An antibody Fv against a bacterial lipoyl-binding domain

The starting design is an antibody Fv, a pair of heavy and light variable domains, set against a bacterial lipoyl-binding domain-containing protein. Every structure here is computed, and every effect on binding comes from how a predicted interface is rated, with nothing measured.

The target sequence is MPEEIKAHITGVVFQITAQPGDAVKAGDPVIVLESMKMEIPVEAPRAGSVREIRVQAGQTVQEGDTVAVLD

The starting design is VH: QVQLVQSGAEVKKPGASVKLSCKASGFNFRFSIMSWVRQAPGQGLEWMGEIDPKYDETNYAQKFQGRVTITADTSTSTAYMELSSLRSEDTAVYYCARSSNVVRFRGSGFRMTVMSSWGQGTLVTVSS VL: DIQMTQSPSSLSASVGDKVTITCHASQGVDKAVAWYQQKPGKAPKPLIYAMFILMSGVPSRFSGGGSGADYTLTISSLQPEDFATYYCQQHYTDSYTFGQGTKVEIK

Predicted starting complex, target first:
């Protein structure tokens, strides 16, 4: 079942740490957001394969925006 | 799923040592900080120390420096805590915890974590 | 070690009340503060990290704030399941330090 991975805070995409096709485990970072001079990972909620990344470095996201999809 | 399964309850006499284990699964053990926290009956939480299994690096709370040894075995995904020279005031529930949600401060290099997953706890009773 | 002092040590409140718990660090900790909830006989559960970020599944009635050495946990409208002991915790240095806890009881 595909699962949307959502930003848990508003921030700017600092880094994309996973790519489509990557295998991840729960807790692995998928992207890193920047807020208030902190680098805050958005983590995979479960094991799976990254289907897509929906954001680019430098992009502003709001809390709740989908940043990636996990198969 | 993330799981931390701790060894069973222990009864010890003053002056003895205890070594507790914490078997981890569901995450990459080598790349996760593991902490030990204790709680005496009716008291608050007390952080004892941590290990970074990747580098075999430990940090201990000042109170326990010299009495506590935390180790990790990456081949079995198991963390250990040994506390020596036990006293009655060491009677407590001992928890292991996995630290995650690493946040880095830009420019400083400081990192912070949160103890996101906790074991079930192990009661250690020290009595004569 | 950095000392963390919570206020109050205990409080009584009714369902629906706004509850605020404060935590004072012996030095500035630059938002490196987490909050935990613990119910009797259970391991602690993390609520908030990095001063303001809610852990997954934590209701939005919980919020965190503060800066420097002074931090708060707020429950905007207390629910029956929120009666517990709450701990702040810093991780600004190589060690963690918990506050002494705040017990929230039903009035």
């Amino acid at each position: 079942m595909p699962e949307e991975i959502k930003a848990h805070i508003t921030g700017v995409v600092f880094q994309i740490t996973a790519q489509p096709g990557d295998a991840v485990k729960a807790g692995d970072p998928v992207i890193v957001l920047e807020s208030m001079k902190m680098e805050i990972p958005v983590e995979a909620p479960r094991a799976g394969s990254v289907r897509e990344i929906r954001v680019q470095a430098g992009q502003t996201v709001q809390e709740g925006d989908t940043v990636a999809v996990l198969d | 799923q993330v799981q931390l399964v701790q060894s069973g309850a222990e009864v010890k006499k003053p002056g003895a040592s205890v070594k507790l284990s914490c078997k981890a699964s569901g995450f990459n053990f080598r790349f996760s900080i593991m902490s030990w926290v204790r709680q005496a009956p009716g008291q608050g939480l007390e952080w004892m120390g941590e290990i970074d299994p990747k580098y075999d690096e430990t940090n201990y709370a000042q109170k326990f420096q010299g009495r506590v040894t935390i180790t990790a075995d990456t081949s079995t995904s198991t963390a250990y805590m040994e506390l020596s020279s036990l006293r009655s005031e060491d009677t407590a529930v001992y928890y292991c915890a996995r630290s995650s949600n690493v946040v880095r401060f830009r420019g400083s290099g400081f990192r912070m974590t949160v103890m996101s997953s906790w074991g079930q706890g192990t009661l250690v009773t020290v009595s004569s | 070690d950095i000392q963390m002092t919570q206020s109050p040590s205990s409080l009584s409140a009714s369902v629906g009340d706004k509850v605020t718990i404060t935590c004072h660090a012996s030095q500035g900790v630059d938002k490196a503060v987490a909050w935990y909830q613990q119910k009797p006989g259970k391991a602690p559960k993390p609520l908030i990290y990095a001063m303001f970020i809610l852990m997954s599944g934590v209701p939005s009635r919980f919020s965190g704030g503060g800066s420097g050495a002074d931090y708060t946990l707020t429950i905007s409208s207390l629910q029956p399941e929120d009666f517990a002991t709450y701990y702040c915790q810093q991780h600004y240095t190589d060690s963690y330090t918990f506050g002494q806890g705040t017990k929230v009881e039903i009035k």

Binder residues carry the prefix H: or L: for the heavy or light chain, and residues without a prefix belong to the target. Numbering runs sequentially along each chain and follows no antibody convention.

CDR-H3 lies along the target strand running from Met38 to Glu43. H:Arg104 pairs backbone to backbone with Glu39, and H:Arg106 does the same with Lys37 in the preceding loop while forming a salt bridge with Glu34. H:Val103 rests against Met38 and Ile40, H:Phe105 against Met38, and the backbone of H:Asn101 hydrogen-bonds to Glu43. From the light chain, L:Lys31 lies against Met36 and Met38, L:Phe52 against Ile9 and Met36, and L:Ile53 against Ile9 and Ile40. The framework residue L:Tyr49 hydrogen-bonds to His8. Each step edits the best design so far and is compared with it.

For H:R104Y/H:S108T, the first step, predicted affinity stays about level. Both edits are in CDR-H3. Tyrosine at H:104 keeps the backbone pairing and the packing with Glu39, while H:108 has no lasting target contact as serine or threonine. Nearby, H:Arg106 gains a salt bridge with Glu39. A bond between backbones can survive a change of side chain, which may explain the tolerance. The starting design stays in place.

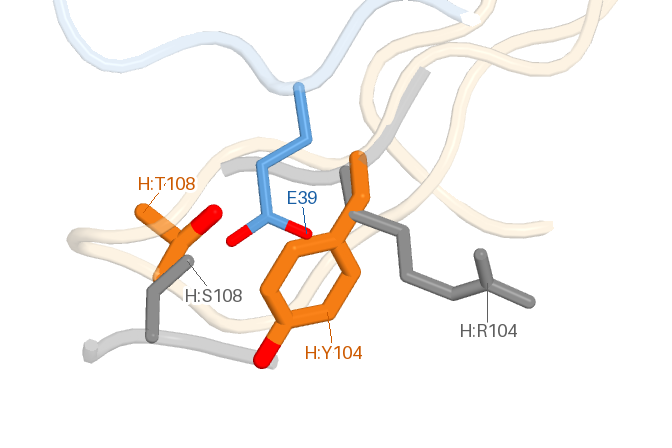
H:R104Y/H:S108T is shown with Glu39, with old side chains in gray, new ones in orange and target residues in blue. Throughout, dashed lines are the polar contacts of just the one model drawn; some don't hold up in repeat predictions, and the text doesn't count them.

Looking at H:V102I/L:Y49W, the predicted effect on binding is strongly unfavorable. H:Val102 only grazes Glu39, Pro41 and Glu43, whereas L:Tyr49 supplies the hydrogen bond to His8. The variant cannot be placed reliably on the target, so there are no new contacts to read. Tryptophan is bulkier and lacks tyrosine's hydroxyl, a plausible cause, but the two edits cannot be separated. Neither is kept.

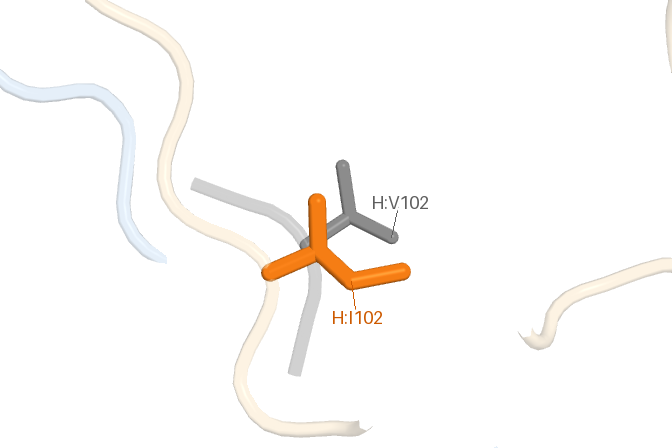
H:V102I is shown with no target residue near enough to draw.

The binder bearing H:F27W/H:N101S/H:R106G/L:Y49R is predicted to stick far less well than the best design so far, and its placement is uncertain. H:Phe27 in CDR-H1 merely brushes Ala26, but the other edits alter the residues that bond to Glu43, Glu34 and His8. Glycine at H:106 removes both the charge that pairs with Glu34 and the long side chain lying across Lys37 and Glu39. That looks costly, though any of the four edits could contribute. All are dropped.

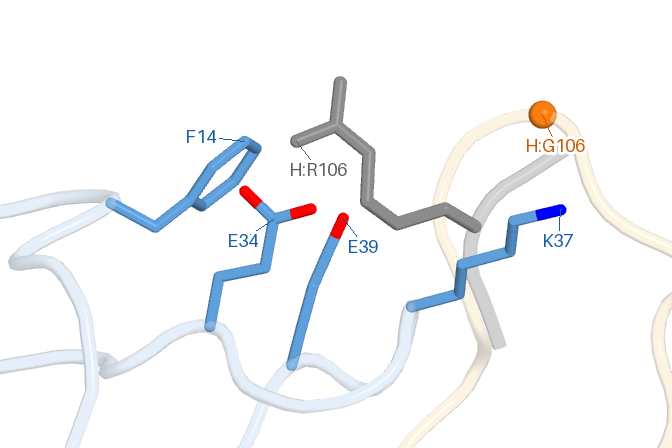
H:R106G is shown with Phe14, Glu34, Lys37 and Glu39, with the variant laid onto the earlier design's pose.

The computed verdict on H:N101K/H:V103R/H:R106E/L:I53L is greatly reduced binding, again without a dependable pose. In the old arrangement, glutamate at H:106 would face the acidic Glu34 and Glu39, and arginine at H:103 would bring a charge to the nonpolar Met38 and Ile40. Both are plausible mismatches, but the changes beside Glu43 and Ile9 come with them, so the blame cannot be assigned. The starting design remains the best so far.

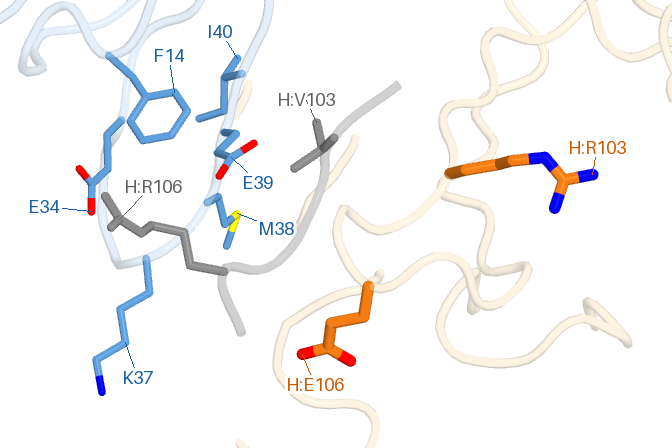
H:R106E and H:V103R are shown with Glu34, Lys37, Met38, Glu39 and Ile40, with the variant laid onto the earlier design's pose.

For H:V102P, predicted affinity rises. Like the valine it replaces, the proline makes only glancing contact with Glu39 and Pro41. The gains appear next door, where H:Asn101 now hydrogen-bonds to the backbone of Gly27, adds a bond to Glu43 and settles against Pro41. Proline restricts the backbone, so it may hold CDR-H3 in a shape that presents the asparagine well. This becomes the best design so far.

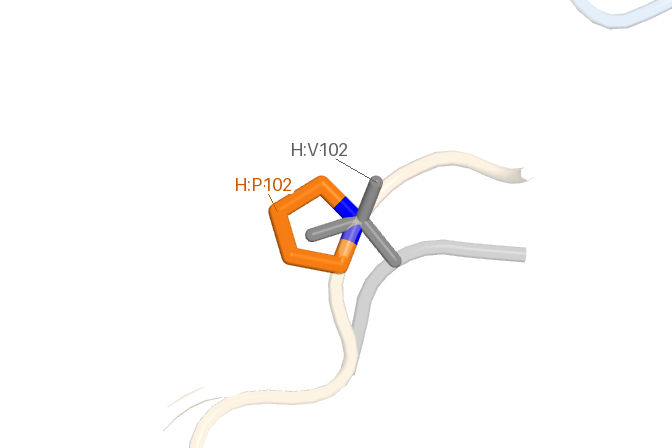
H:V102P is shown with no target residue close enough to appear.

Looking at H:V103T, the predicted effect is strongly unfavorable, and the model no longer settles on a binding position. Threonine has nearly the shape of valine but trades a methyl group for a hydroxyl. The valine sits against the nonpolar surface around Met38, where a hydroxyl would probably lose contact with water without finding a partner. Because this edit comes alone, it shows how sensitive the position is. Valine stays.

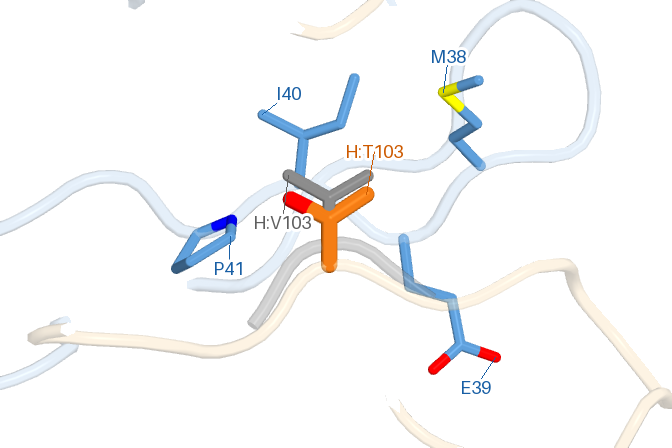
H:V103T is shown with Met38, Glu39, Ile40 and Pro41.

The binder bearing L:Y49F is expected to hold the target less well than the best design so far. Removing the hydroxyl removes the hydrogen bond to His8, and the remaining ring makes no steady contact. L:Phe52 picks up packing with Ile9 and L:Ile53 with His8, apparently too little to compensate. Tyrosine stays, and the step shows that a framework residue can matter at the interface.

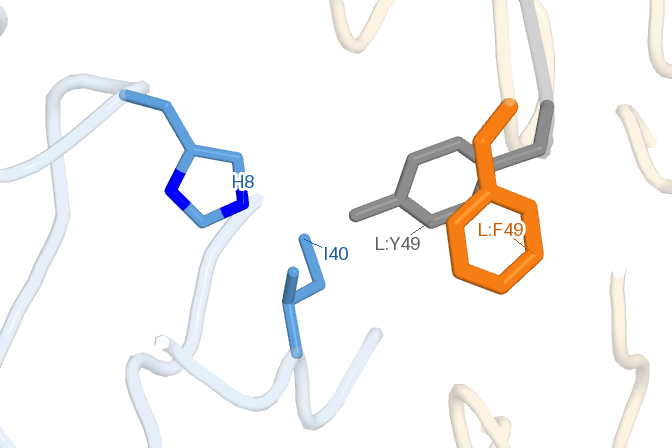
L:Y49F is shown with His8 and Ile40.

The computed verdict on H:S108T alone is essentially unchanged binding. Neither side chain engages the target consistently, so the extra methyl group seems to have nothing to act on. The edit is not carried forward.

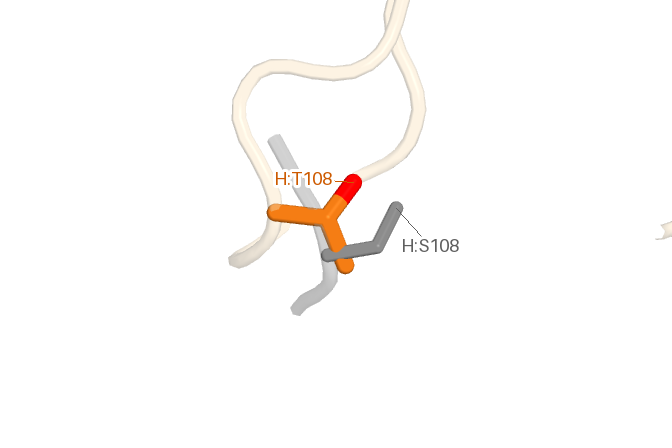
H:S108T is shown with no target residue within drawing range.

For H:G26D/H:F27Q/H:R104F/L:F52Y, predicted affinity falls. Tyrosine at L:52 in CDR-L2 keeps Met36, reaches Met38 and hydrogen-bonds to Ser35, while phenylalanine at H:104 preserves the contacts with Glu39. L:Met51 also meets Met36. The two edited CDR-H1 residues lose their light touch on the target around Ala26, although H:Asn28 gains a bond to its backbone. Meanwhile H:Asn101 loses its bond to Gly27, its packing with Pro41 and its backbone bond to Glu43. Those losses may outweigh the gains, but no single edit can be held responsible, and none is kept.

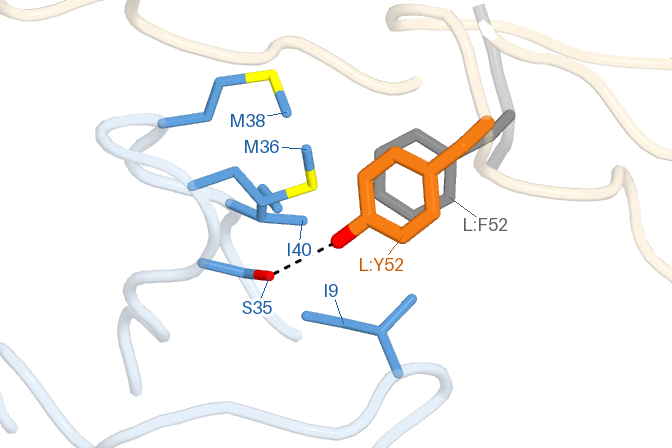
L:F52Y is shown with Ile9, Ser35, Met36, Met38 and Ile40.

Looking at H:S100D/L:Y49W, the predicted effect is strongly unfavorable, with no trustworthy placement. H:Ser100 in CDR-H3 sits just at the edge of Glu43, so aspartate could bring like charges together. Tryptophan again replaces the tyrosine that bonds to His8. Both variants containing L:Y49W fare very poorly, which casts suspicion on it, though each has a second edit. The pair is discarded.

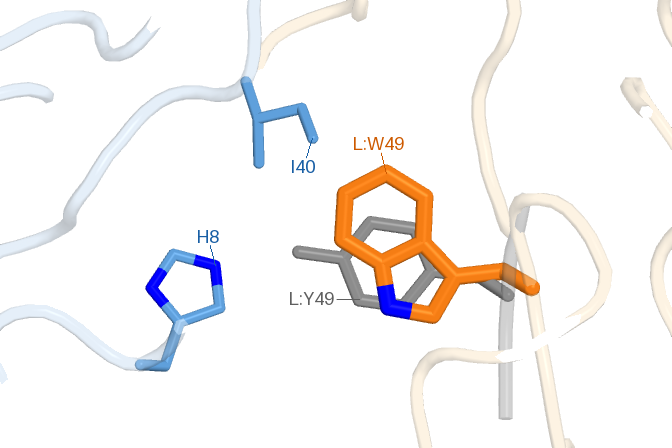
L:Y49W is shown with His8 and Ile40.

The binder bearing H:F31L/H:P53L/L:A32M/L:Y96I is predicted to stick better than the best design so far. These positions lie in CDR-H1, CDR-H2, CDR-L1 and CDR-L3, respectively, and none holds a steady target contact before or after. Elsewhere, H:Arg104 loses its packing with Glu39, and L:Lys31 its packing with Met38. The contacts do not explain the gain. All four edits are carried forward together.

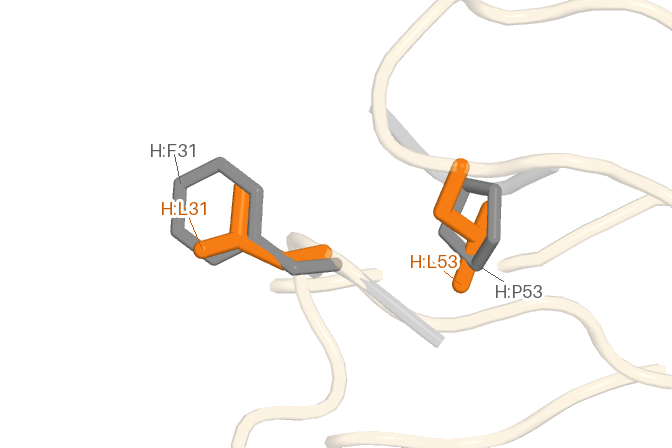
H:F31L and H:P53L are shown with no target residue near enough to draw.

The computed verdict on H:R98E is reduced binding. The arginine, at the base of CDR-H3, lightly touches Gly27 and Glu43, and the glutamate loses even that. A positive charge may suit the neighborhood of Glu43 without a close salt bridge, or the arginine may help support the loop. It is retained.

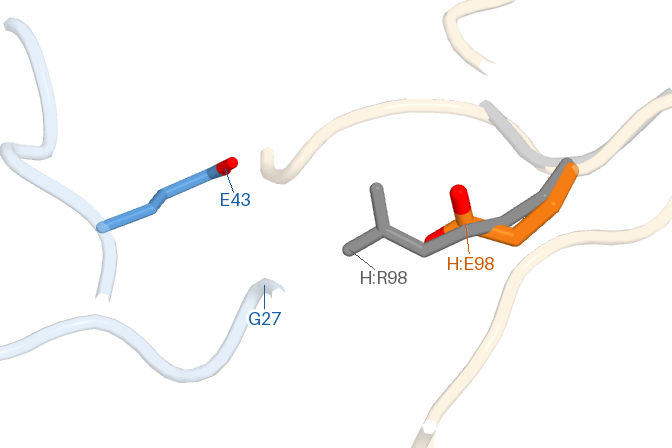
H:R98E is shown with Gly27 and Glu43.

For H:G26A/H:N101D, predicted affinity falls sharply. Alanine at H:26 skims Lys25 and Ala26 much as glycine does. Aspartate at H:101 keeps the backbone bond to Glu43 and lies against Pro29 and Pro41, but the side-chain bonds to Gly27 and Glu43 disappear. Asparagine's amide can donate hydrogen bonds, whereas a charged aspartate cannot, and it now sits close to the like charge of Glu43. This is the likelier cause, although it is not tested alone. Neither edit is kept.

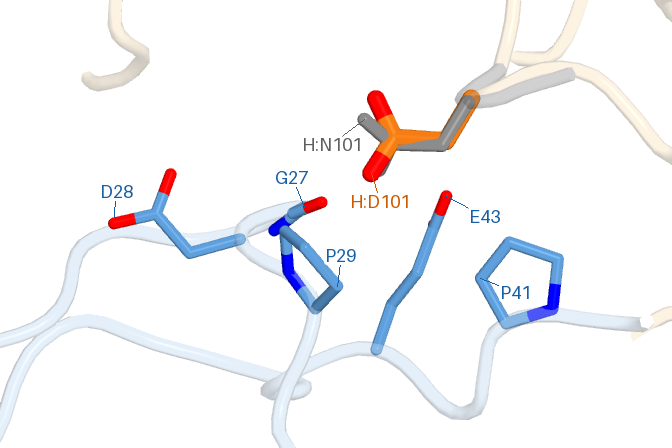
H:N101D is shown with Gly27, Asp28, Pro29, Pro41 and Glu43.

Looking at H:R104Y/L:D94G, the predicted effect is favorable. Tyrosine keeps the backbone pairing with Glu39, L:94 in CDR-L3 has no regular target contact in either form, and L:Lys31 regains its packing with Met38. H:R104Y made little difference earlier, with another partner edit and in another background, so the source of this gain is unresolved. Both edits join the best design so far.

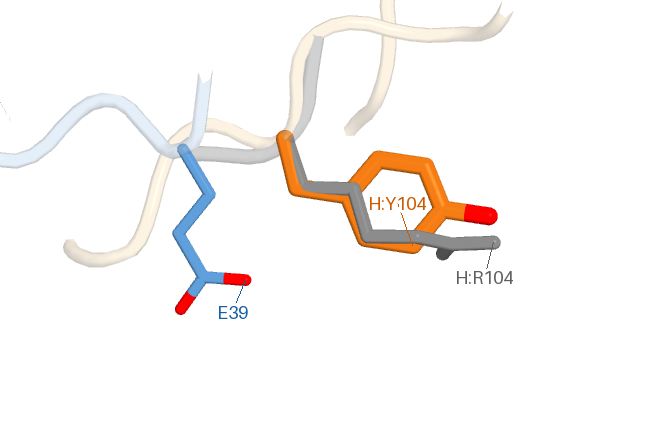
H:R104Y is shown with Glu39.

The binder bearing H:G107D is predicted to stick better than the best design so far. Glycine at this CDR-H3 position hardly reaches Lys37, while aspartate forms a salt bridge with it, the likely source of the gain. The contrast with the acids tried at H:98, H:100, H:101 and H:106 is useful: those positions lie near target glutamates, and this one faces a lysine. The edit is carried forward.

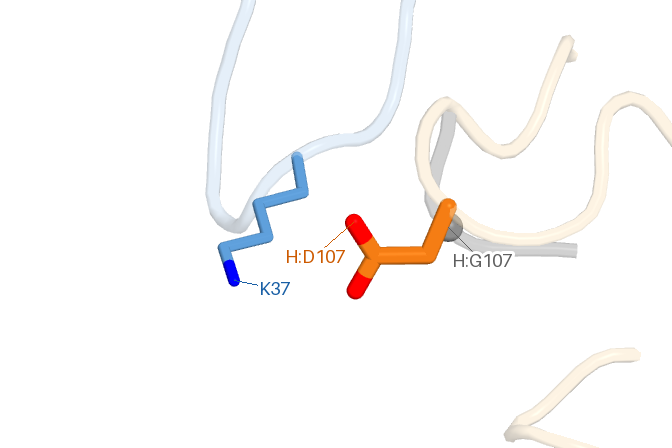
H:G107D is shown with Lys37.

The computed verdict on H:S108T, now beside the new aspartate, is about the same binding. The position still makes no persistent contact with either side chain, and serine stays.

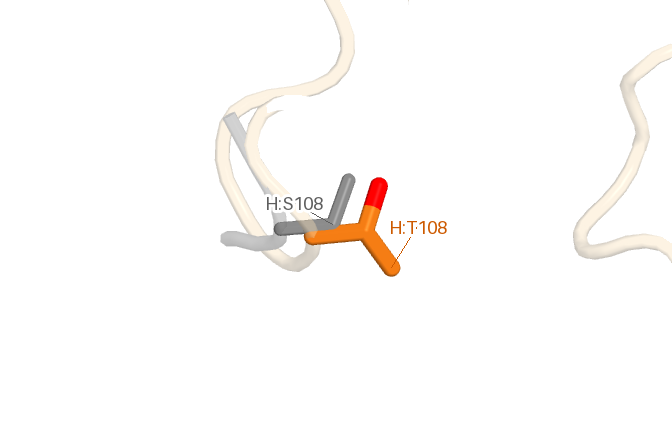
H:S108T is shown with no target residue close enough to appear.

For H:F105Q, predicted affinity falls. Phenylalanine in this CDR-H3 position lies against Met38, while glutamine only brushes Met36, Lys37 and Met38. L:Met32 and L:Ala50 gain contact with Met38, and H:Asn101 with Pro29, but H:Tyr104 loses its packing with Glu39. A flexible polar side chain probably covers methionine less well than an aromatic ring does. Phenylalanine stays.

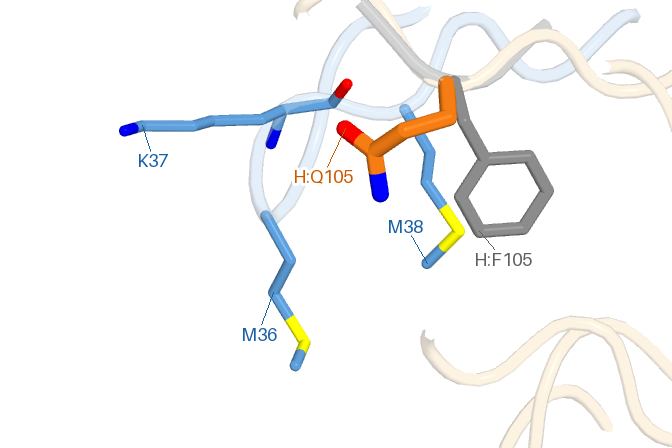
H:F105Q is shown with Met36, Lys37 and Met38.

The best design overall carries H:F31L/H:P53L/H:V102P/H:R104Y/H:G107D and L:A32M/L:D94G/L:Y96I. It is predicted to bind far better than the starting design, and its interface is modelled with confidence.

Its sequence is VH: QVQLVQSGAEVKKPGASVKLSCKASGFNFRLSIMSWVRQAPGQGLEWMGEIDLKYDETNYAQKFQGRVTITADTSTSTAYMELSSLRSEDTAVYYCARSSNPVYFRDSGFRMTVMSSWGQGTLVTVSS VL: DIQMTQSPSSLSASVGDKVTITCHASQGVDKMVAWYQQKPGKAPKPLIYAMFILMSGVPSRFSGGGSGADYTLTISSLQPEDFATYYCQQHYTGSITFGQGTKVEIK

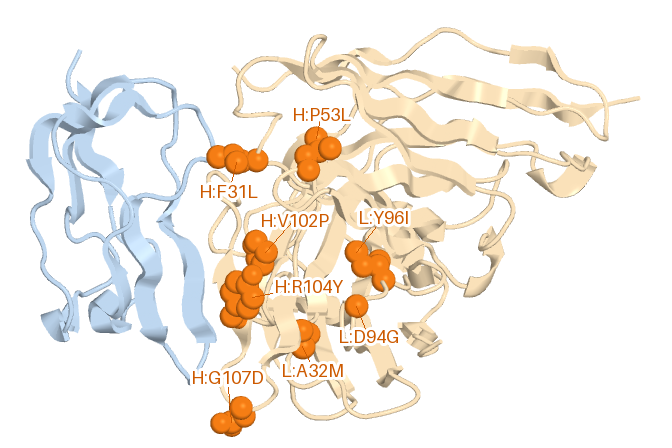
The whole final complex is shown with the target in pale blue, the binder in pale orange and the side chains that differ from the start as orange spheres.

Against this target, the predictions favor a CDR-H3 that pairs its backbone with Lys37 and Glu39 and covers Met38 with nonpolar side chains, valine at H:103 and phenylalanine at H:105. The side chain at H:104 seems freer to vary. Proline at H:102 appears to help asparagine at H:101 bond to Gly27 and Glu43. Charge is best matched locally, with arginine at H:106 for Glu34 and Glu39, aspartate at H:107 for Lys37, and arginine retained at H:98. In the light chain, the predictions favor tyrosine at L:49 for its bond to His8, and the best design keeps L:Lys31, L:Phe52 and L:Ile53 over the patch formed by Ile9, Met36, Met38 and Ile40. They argue against polar replacements at H:103 and H:105, acidic side chains near Glu43 or Glu34, and loss of the hydroxyl at L:49.